Scientist: The target is the UPF0102 protein DU000_09750 from Pseudomonadota: MPAEHLTRGAAAEAAARAHLETHGLRWVASNVRYRHGELDLIMQQHDTLVFVEVRYRQSARYGGAIASVTPAKQARVRAAAAAYLQAQSAYQSMPCRFDVVAITGNDIEWLTGAF

The starting nanobody, numbered sequentially along its chain, is: QVQLQESGGGLVQAGGSLRLSCAASGSIADVDFLTWYRQAPGKQREWVATMLSGGKTYYASSVEGRFTLSRDNAKNTVYLQMNSLKPEDTAVYYCNLLKDGKSYWGQGTQVTVSS

In silico complex, binder last:
Amino acid sequence: MPAEHLTRGAAAEAAARAHLETHGLRWVASNVRYRHGELDLIMQQHDTLVFVEVRYRQSARYGGAIASVTPAKQARVRAAAAAYLQAQSAYQSMPCRFDVVAITGNDIEWLTGAF
Amino acid sequence: QVQLQESGGGLVQAGGSLRLSCAASGSIADVDFLTWYRQAPGKQREWVATMLSGGKTYYASSVEGRFTLSRDNAKNTVYLQMNSLKPEDTAVYYCNLLKDGKSYWGQGTQVTVSS
């Protein structure tokens, strides 16, 4: 059987990546894991490094998509992003941003600067 | 619970076409994602295409415009039409369904594209 880490979110993350690429973002990395957190998708838009949290089955309402990324999850994502920047000298001085991509049924909703 | 069986792979010359099928033992009408992955020898498994529950499709940039994902709910079957095949498309192709939070995988079907 294929590796377990690809079972739940892999299709959603791939669709989110493809969606963002159609909007001109360049893929940097996926599924970057640290002890205290994980980064689903890392993209670059112009001179900004964009850390993307991908959500599936959440409400299409803005409050629903943002609320589903809890403060604890946001803290873990920020910690993972800091670790990534520390390890990647090419990106250390680059502005960064945290986005959410929410997939509900047939729609993809991209919330820039969501946290 | 849901069994998946891929078929339709084989040996084909570059420029040729194949249609892969993925037959499910149960209904696919209500699945969350329908996805194809592929894995070439010595490489990590690569996302190919995903259909959302509402029918919207996304493709990896390497196959965009050449591959078409579709389904027949009456036959509980997912299809991947592969046109203009290249040697780089050589891989084992895997069907995946995400249903009710669970991921289901087929055994894979070999596609070999000769120059």

Colleague: Every structure and binding outcome here comes from prediction, and none from measurement.

Scientist: What does K56E do? The binder's Lys56, in CDR2, hydrogen-bonds to target Asn106 through a backbone contact.

Colleague: Predicted binding is much weaker, and no reliable pose emerges. A backbone bond need not depend on the side chain, so charge may matter, perhaps because the target's Asp107 lies next to Asn106.

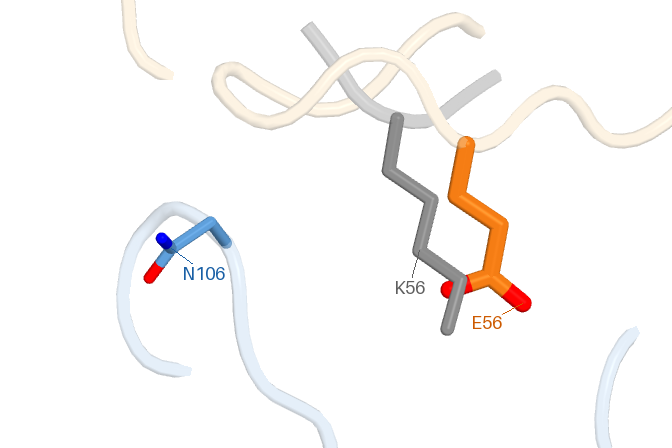
K56E beside target Asn106, with the old side chain gray, the new one orange and target residues blue. Each close-up shows one of several predicted models, with close polar atoms joined by dashes; only those that persist from model to model count as bonds in the text.

Scientist: What about D32I with F33M in CDR1? Asp32 hydrogen-bonds to and rests against target Tyr56, while Phe33 packs against target Ala11, Ala12, Tyr56 and Ile103.

Colleague: This is expected to be a much weaker binder. Its placement is uncertain. Losing either the polar partner for Tyr56 or the flat ring could be responsible.

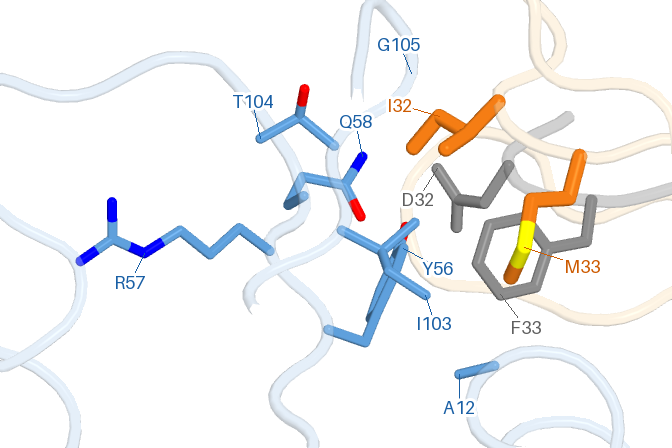
D32I and F33M near target Ala12, Tyr56, Gln58 and Ile103.

Scientist: Suppose Phe33 keeps a ring on that patch, through F33Y, alongside S103E in CDR3, where the binder's Ser103 has no lasting contact?

Colleague: The predicted effect is strongly negative, with no dependable pose. A hydroxyl may suit that largely nonpolar patch poorly, but the added charge could also contribute.

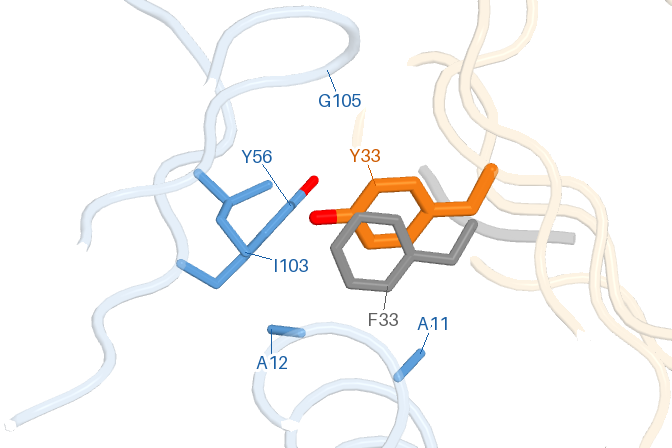
F33Y with target Ala11, Ala12, Tyr56 and Ile103.

Scientist: And D32E with L52H? Asp32 bonds to target Tyr56, and Leu52 in CDR2 lies against target Ile103 and Asn106.

Colleague: The modelled interaction gets much weaker. Without a trustworthy pose, I can only suggest that the longer acid overshoots Tyr56, or that histidine is too polar beside Ile103.

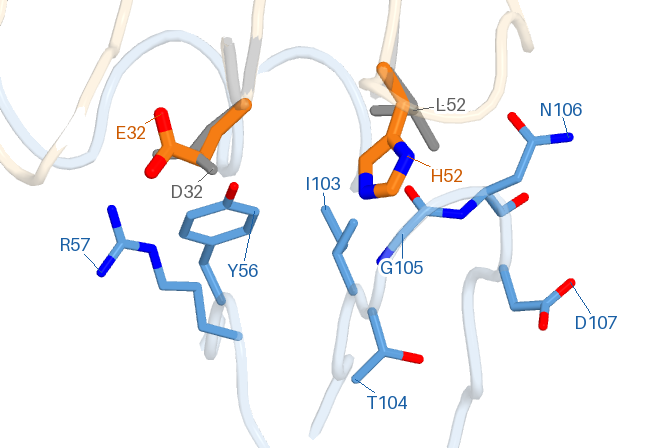
L52H and D32E laid onto the earlier pose, near target Tyr56, Ile103 and Asn106.

Scientist: How does L98E fare? Leu98, in CDR3, only grazes target Arg8.

Colleague: It is expected to enhance affinity greatly, and this becomes the working design. Glu98 lightly touches target Gly9, Ala10 and Ala11, and the binder's Leu52 gains packing against target Ile108. Those target residues around Ala10 mark the start of a helix, where exposed backbone NH groups plausibly welcome a carboxylate.

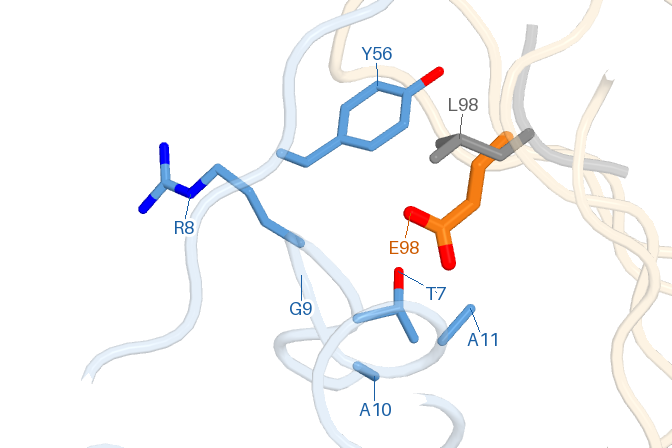
L98E beside target Arg8, Gly9, Ala10 and Ala11.

Scientist: With Glu98 in place, what about T50D and G55M in CDR2? Thr50 brushes target Ala11, and Gly55 makes a backbone hydrogen bond with target Asn106.

Colleague: Predicted binding is far weaker than for the working design, and the pose is unresolved. Aspartate may bury a charge against the target's alanines, or the loop may need glycine's flexibility.

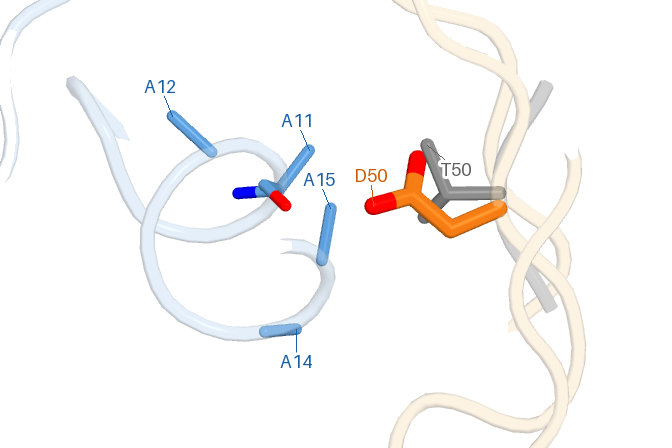
T50D laid onto the earlier pose, facing target Ala11, Ala12, Ala14 and Ala15.

Scientist: Then F33Y with G54H? Phe33 sits on target Ala11, Ala12 and Tyr56, and Gly54 in CDR2 just reaches target Asn106.

Colleague: The pair is expected to reduce affinity sharply. No convincing pose appears. Tyrosine is again a suspect, though histidine might also strain the glycine-rich turn.

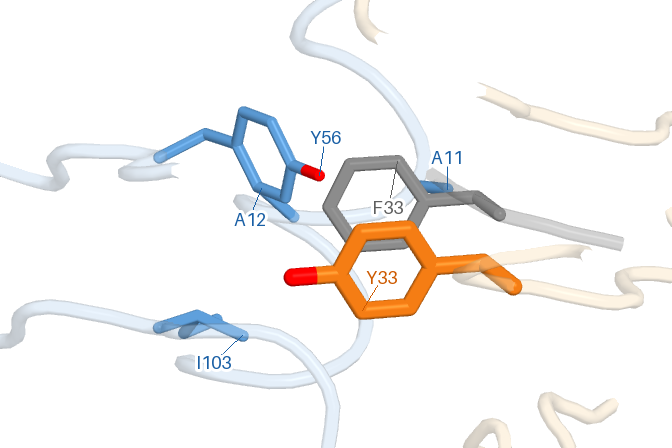
F33Y near target Ala11, Ala12, Tyr56 and Ile103.

Scientist: Could F33L alone cover the same three target residues as Phe33?

Colleague: The modelled interaction gets much weaker, although Leu33 touches all three. The binder's Thr35 and Tyr37 gain contacts with target Ala11, and its Arg45 with target Leu6. Meanwhile, Leu52 leaves target Ile108 and Gly55 loses its bond to target Asn106. The smaller side chain may let the binder tilt away from its CDR2 contacts.

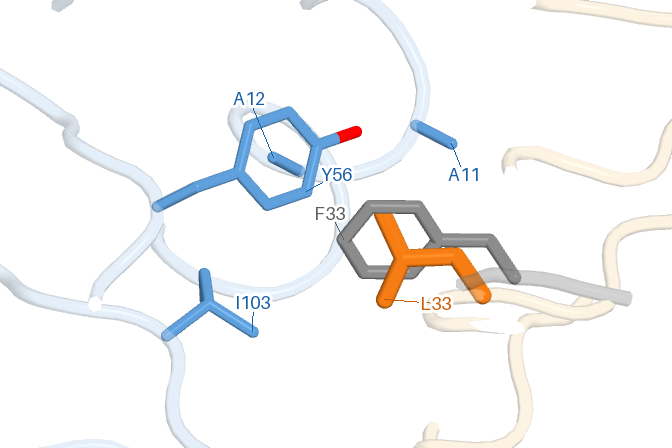
F33L against target Ala11, Ala12, Tyr56 and Ile103.

Scientist: What if Lys56, with its backbone bond to target Asn106, turns neutral through K56Q?

Colleague: That design is expected to be a far weaker binder. Gln56 keeps the bond, and the binder's Trp105 even gains contact with target Pro2, so the contacts don't explain it. Together with K56E, it suggests that lysine's positive charge is useful.

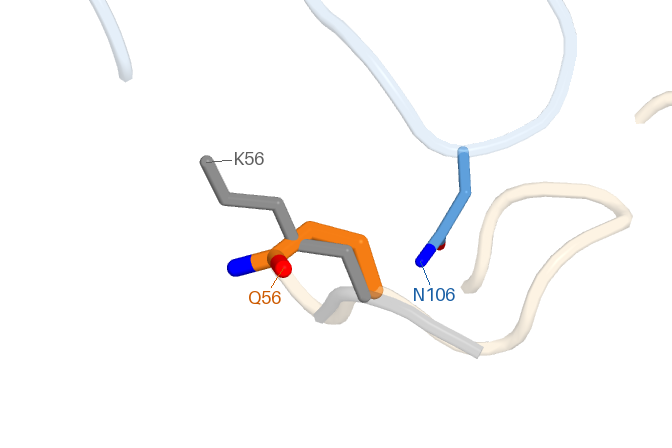
K56Q beside target Asn106.

Scientist: How about D32G with Y58F? Asp32 bonds to target Tyr56 and also touches target Gln58. The binder's Tyr58, in CDR2, covers target Ala15, Ala18, His19 and Ile108, hydrogen-bonding to His19.

Colleague: The predicted effect is negative. Phe58 keeps the packing without the hydrogen bond, Gly32 hardly reaches its neighbors, and Leu52 slips off target Ile108. Both substitutions remove a hydrogen bond, so either could be the cause.

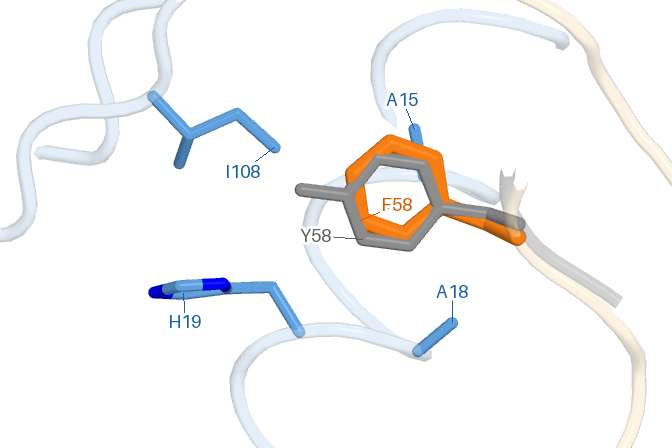
Y58F with target Ala15, Ala18, His19 and Ile108.

Scientist: And T57V with Y58M? Thr57 in CDR2 has no stable target contact, while Tyr58 covers that same patch and bonds to target His19.

Colleague: Predicted binding is stronger, so both join Glu98 in the working design. Met58 packs against target Ala15, His19 and Ile108, giving up Ala18 and the hydrogen bond, and the binder's Lys56 now also rests on target Asn106. Val57 stays off the target. Flexible methionine may fit better, or valine may steady the binder's strand.

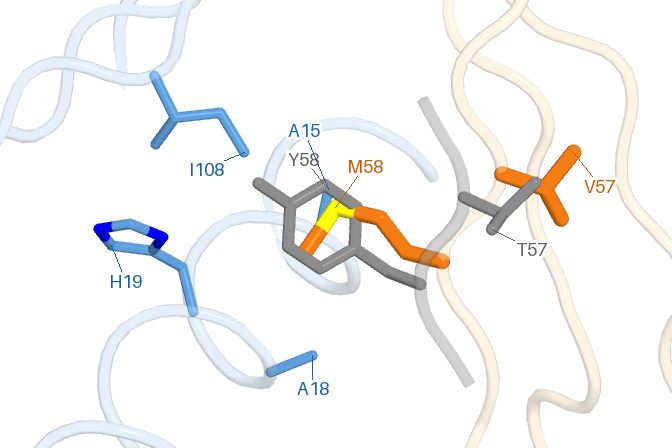
Y58M and T57V near target Ala15, Ala18, His19 and Ile108.

Scientist: What does M58F do, with Met58 now on target Ala15, His19 and Ile108?

Colleague: It is expected to reduce affinity. Phe58 adds target Ala18 and Leu52 reaches target Ile103, but Lys56 loses its packing on target Asn106, and Glu98 loses a hydrogen bond that the working design makes to the backbone of target Ala11. Since Val57 is unchanged, methionine itself is favored over phenylalanine, perhaps because a rigid ring shifts the binder.

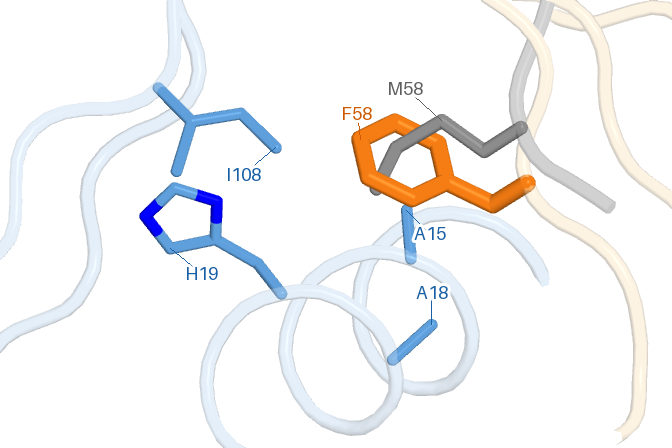
M58F against target Ala15, Ala18, His19 and Ile108.

Scientist: What about F33Y by itself? Phe33 still lies on target Ala11, Ala12 and Tyr56.

Colleague: The modelled interaction gets far weaker. Tyr33 touches the same residues, so the contacts alone give no explanation. The hydroxyl is the only difference, and I infer that it is crowded or buried without a partner.

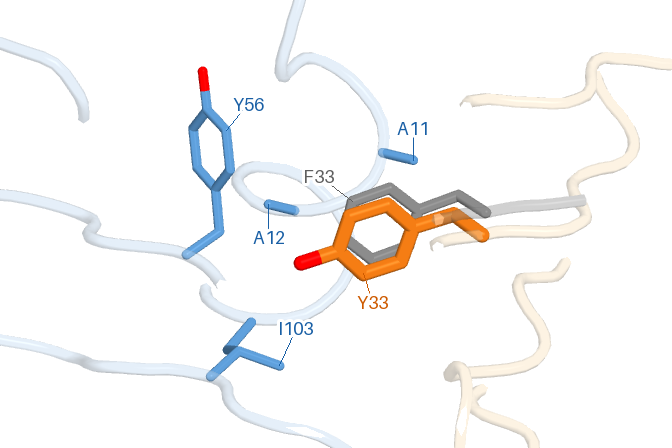
F33Y surrounded by target Ala11, Ala12, Tyr56 and Ile103.

Scientist: Suppose M58Y and E98L restore the original residues? Met58 touches target Ala15, His19 and Ile108, and Glu98 hydrogen-bonds to the backbone of target Gly9 and Ala11.

Colleague: Predicted binding is much weaker. Tyr58 regains target Ala18 and the His19 bond, while Leu98 lies against target Tyr56 and cannot bond to the helix start. Leu52 also leaves target Ile108, and Lys56 stops packing on target Asn106. Val57 alone apparently cannot sustain the gains.

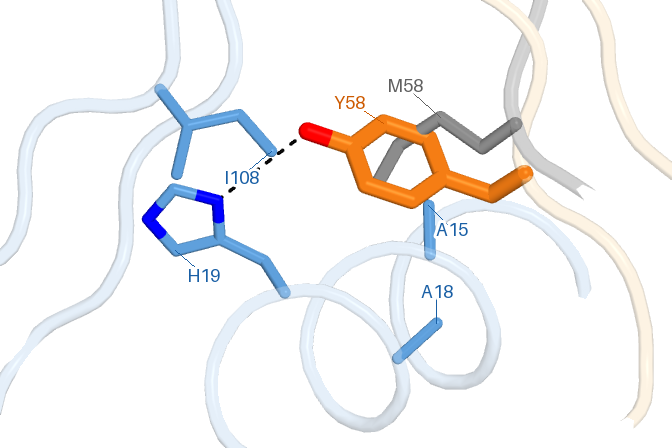
M58Y with target Ala15, Ala18, His19 and Ile108.

Scientist: And F33L with T35L in CDR1? Phe33 covers target Ala11, Ala12 and Tyr56, while Thr35 only skims Ala11.

Colleague: This is expected to be a much weaker binder, and it finds no clear pose. F33L was already unfavorable alone, and extra bulk nearby does not appear to replace the ring.

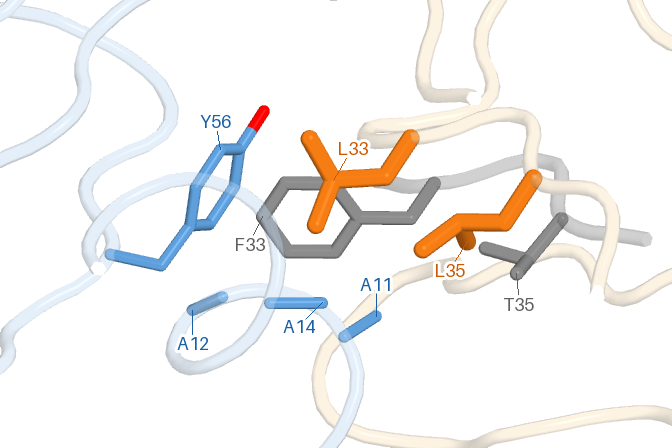
F33L and T35L near target Ala11, Ala12, Ala14 and Tyr56.

Scientist: How do D32L and G55R fare? Asp32 bonds to and packs against target Tyr56, and Gly55 has its backbone bond with target Asn106.

Colleague: The predicted effect is strongly negative. Leu32 touches target Tyr56, Arg57 and Gln58 without a hydrogen bond. Arg55 keeps the backbone bond and Leu52 gains target Ile103, but Glu98 loses its bond to target Ala11. The added packing probably cannot repay the lost polar contacts, though I cannot separate the two substitutions.

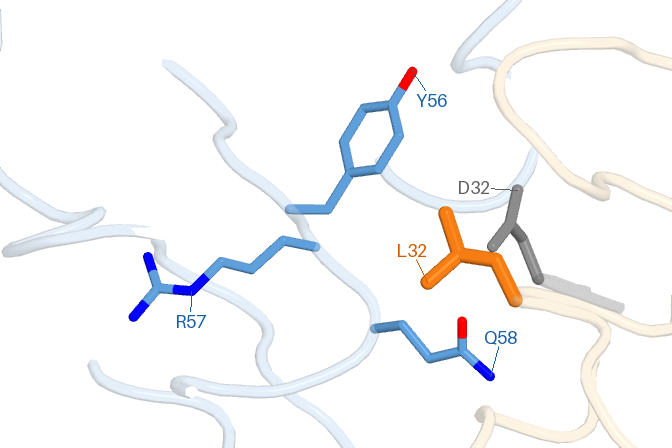
D32L beside target Tyr56, Arg57 and Gln58.

Scientist: What about S53W with E98R? Ser53, in CDR2, lightly touches target Tyr56, Gln58, Gly105 and Asn106, and Glu98 bonds to target Gly9 and Ala11.

Colleague: They are expected to reduce affinity. The binder adopts a different pose, with Arg98 against target Leu85 and Cys96 and bonding to the backbone of target Tyr91, Gln92 and Met94. Trp53 has no consistent contact. A positive charge at the helix start, or tryptophan's bulk, may disfavor the original site.

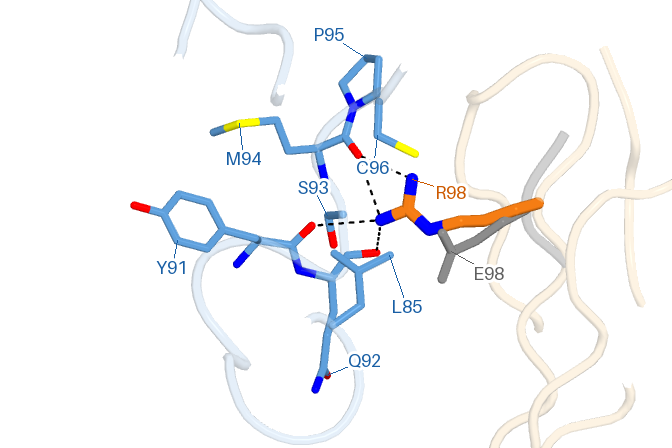
E98R with the old binder laid onto the new pose, near target Leu85, Tyr91, Gln92, Met94 and Cys96.

Scientist: And D30H with D32Y in CDR1? Asp30 hydrogen-bonds to target Gln58, and Asp32 to target Tyr56.

Colleague: The modelled interaction gets weaker. His30 only brushes Gln58, and Tyr32 packs against Tyr56 and Gln58 without bonding. The bond to target Ala11 passes from the binder's Glu98 to its Tyr37. Short acids probably suit this polar edge better than rings, though neither substitution is isolated.

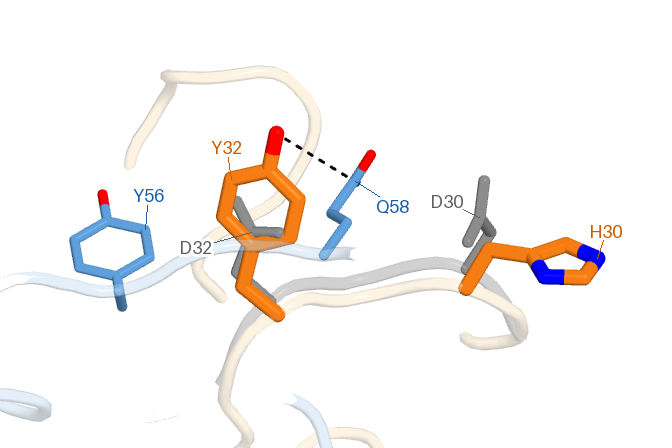
D30H and D32Y beside target Tyr56 and Gln58.

Scientist: Which design is best overall?

Colleague: The one carrying T57V, Y58M and L98E. It is expected to be a much stronger binder than the starting nanobody, with moderate confidence in its modelled interface.

Its sequence is: QVQLQESGGGLVQAGGSLRLSCAASGSIADVDFLTWYRQAPGKQREWVATMLSGGKVMYASSVEGRFTLSRDNAKNTVYLQMNSLKPEDTAVYYCNLEKDGKSYWGQGTQVTVSS

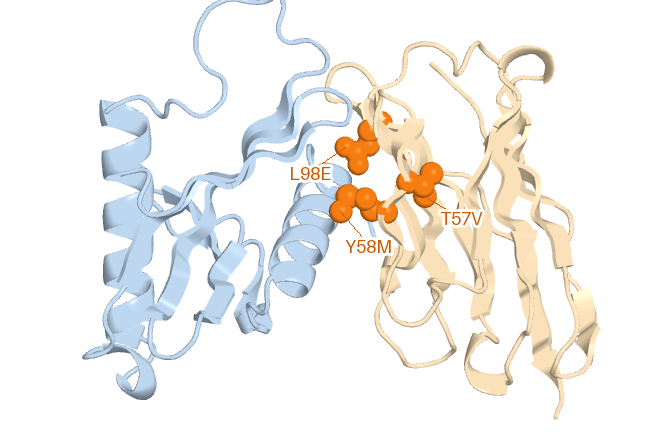
The final complex, with the target pale blue, the binder pale orange and side chains differing from the start as orange spheres.

Scientist: So what does this target want from a binder?

Colleague: The predictions favor glutamate at binder position 98, bonding to the backbone of target Gly9 and Ala11, and phenylalanine at 33, covering target Ala11, Ala12 and Tyr56. They favor flexible, nonpolar methionine at 58 against target Ala15, His19 and Ile108, and lysine at 56 beside target Asn106.

The best design also keeps binder Trp47 on target Ala14 and Ala18, Leu52 on target Ile108, Gly54 and Gly55 bonding to target Asn106, and Asp30 and Asp32 bonding to target Gln58 and Tyr56. The case for these is less direct, since Trp47 is never varied and the others change only in pairs.

The predictions argue against tyrosine or leucine at binder position 33, losing the positive charge at 56, phenylalanine in place of methionine at 58, and trading the polar contacts at 32 and 98 for more packing.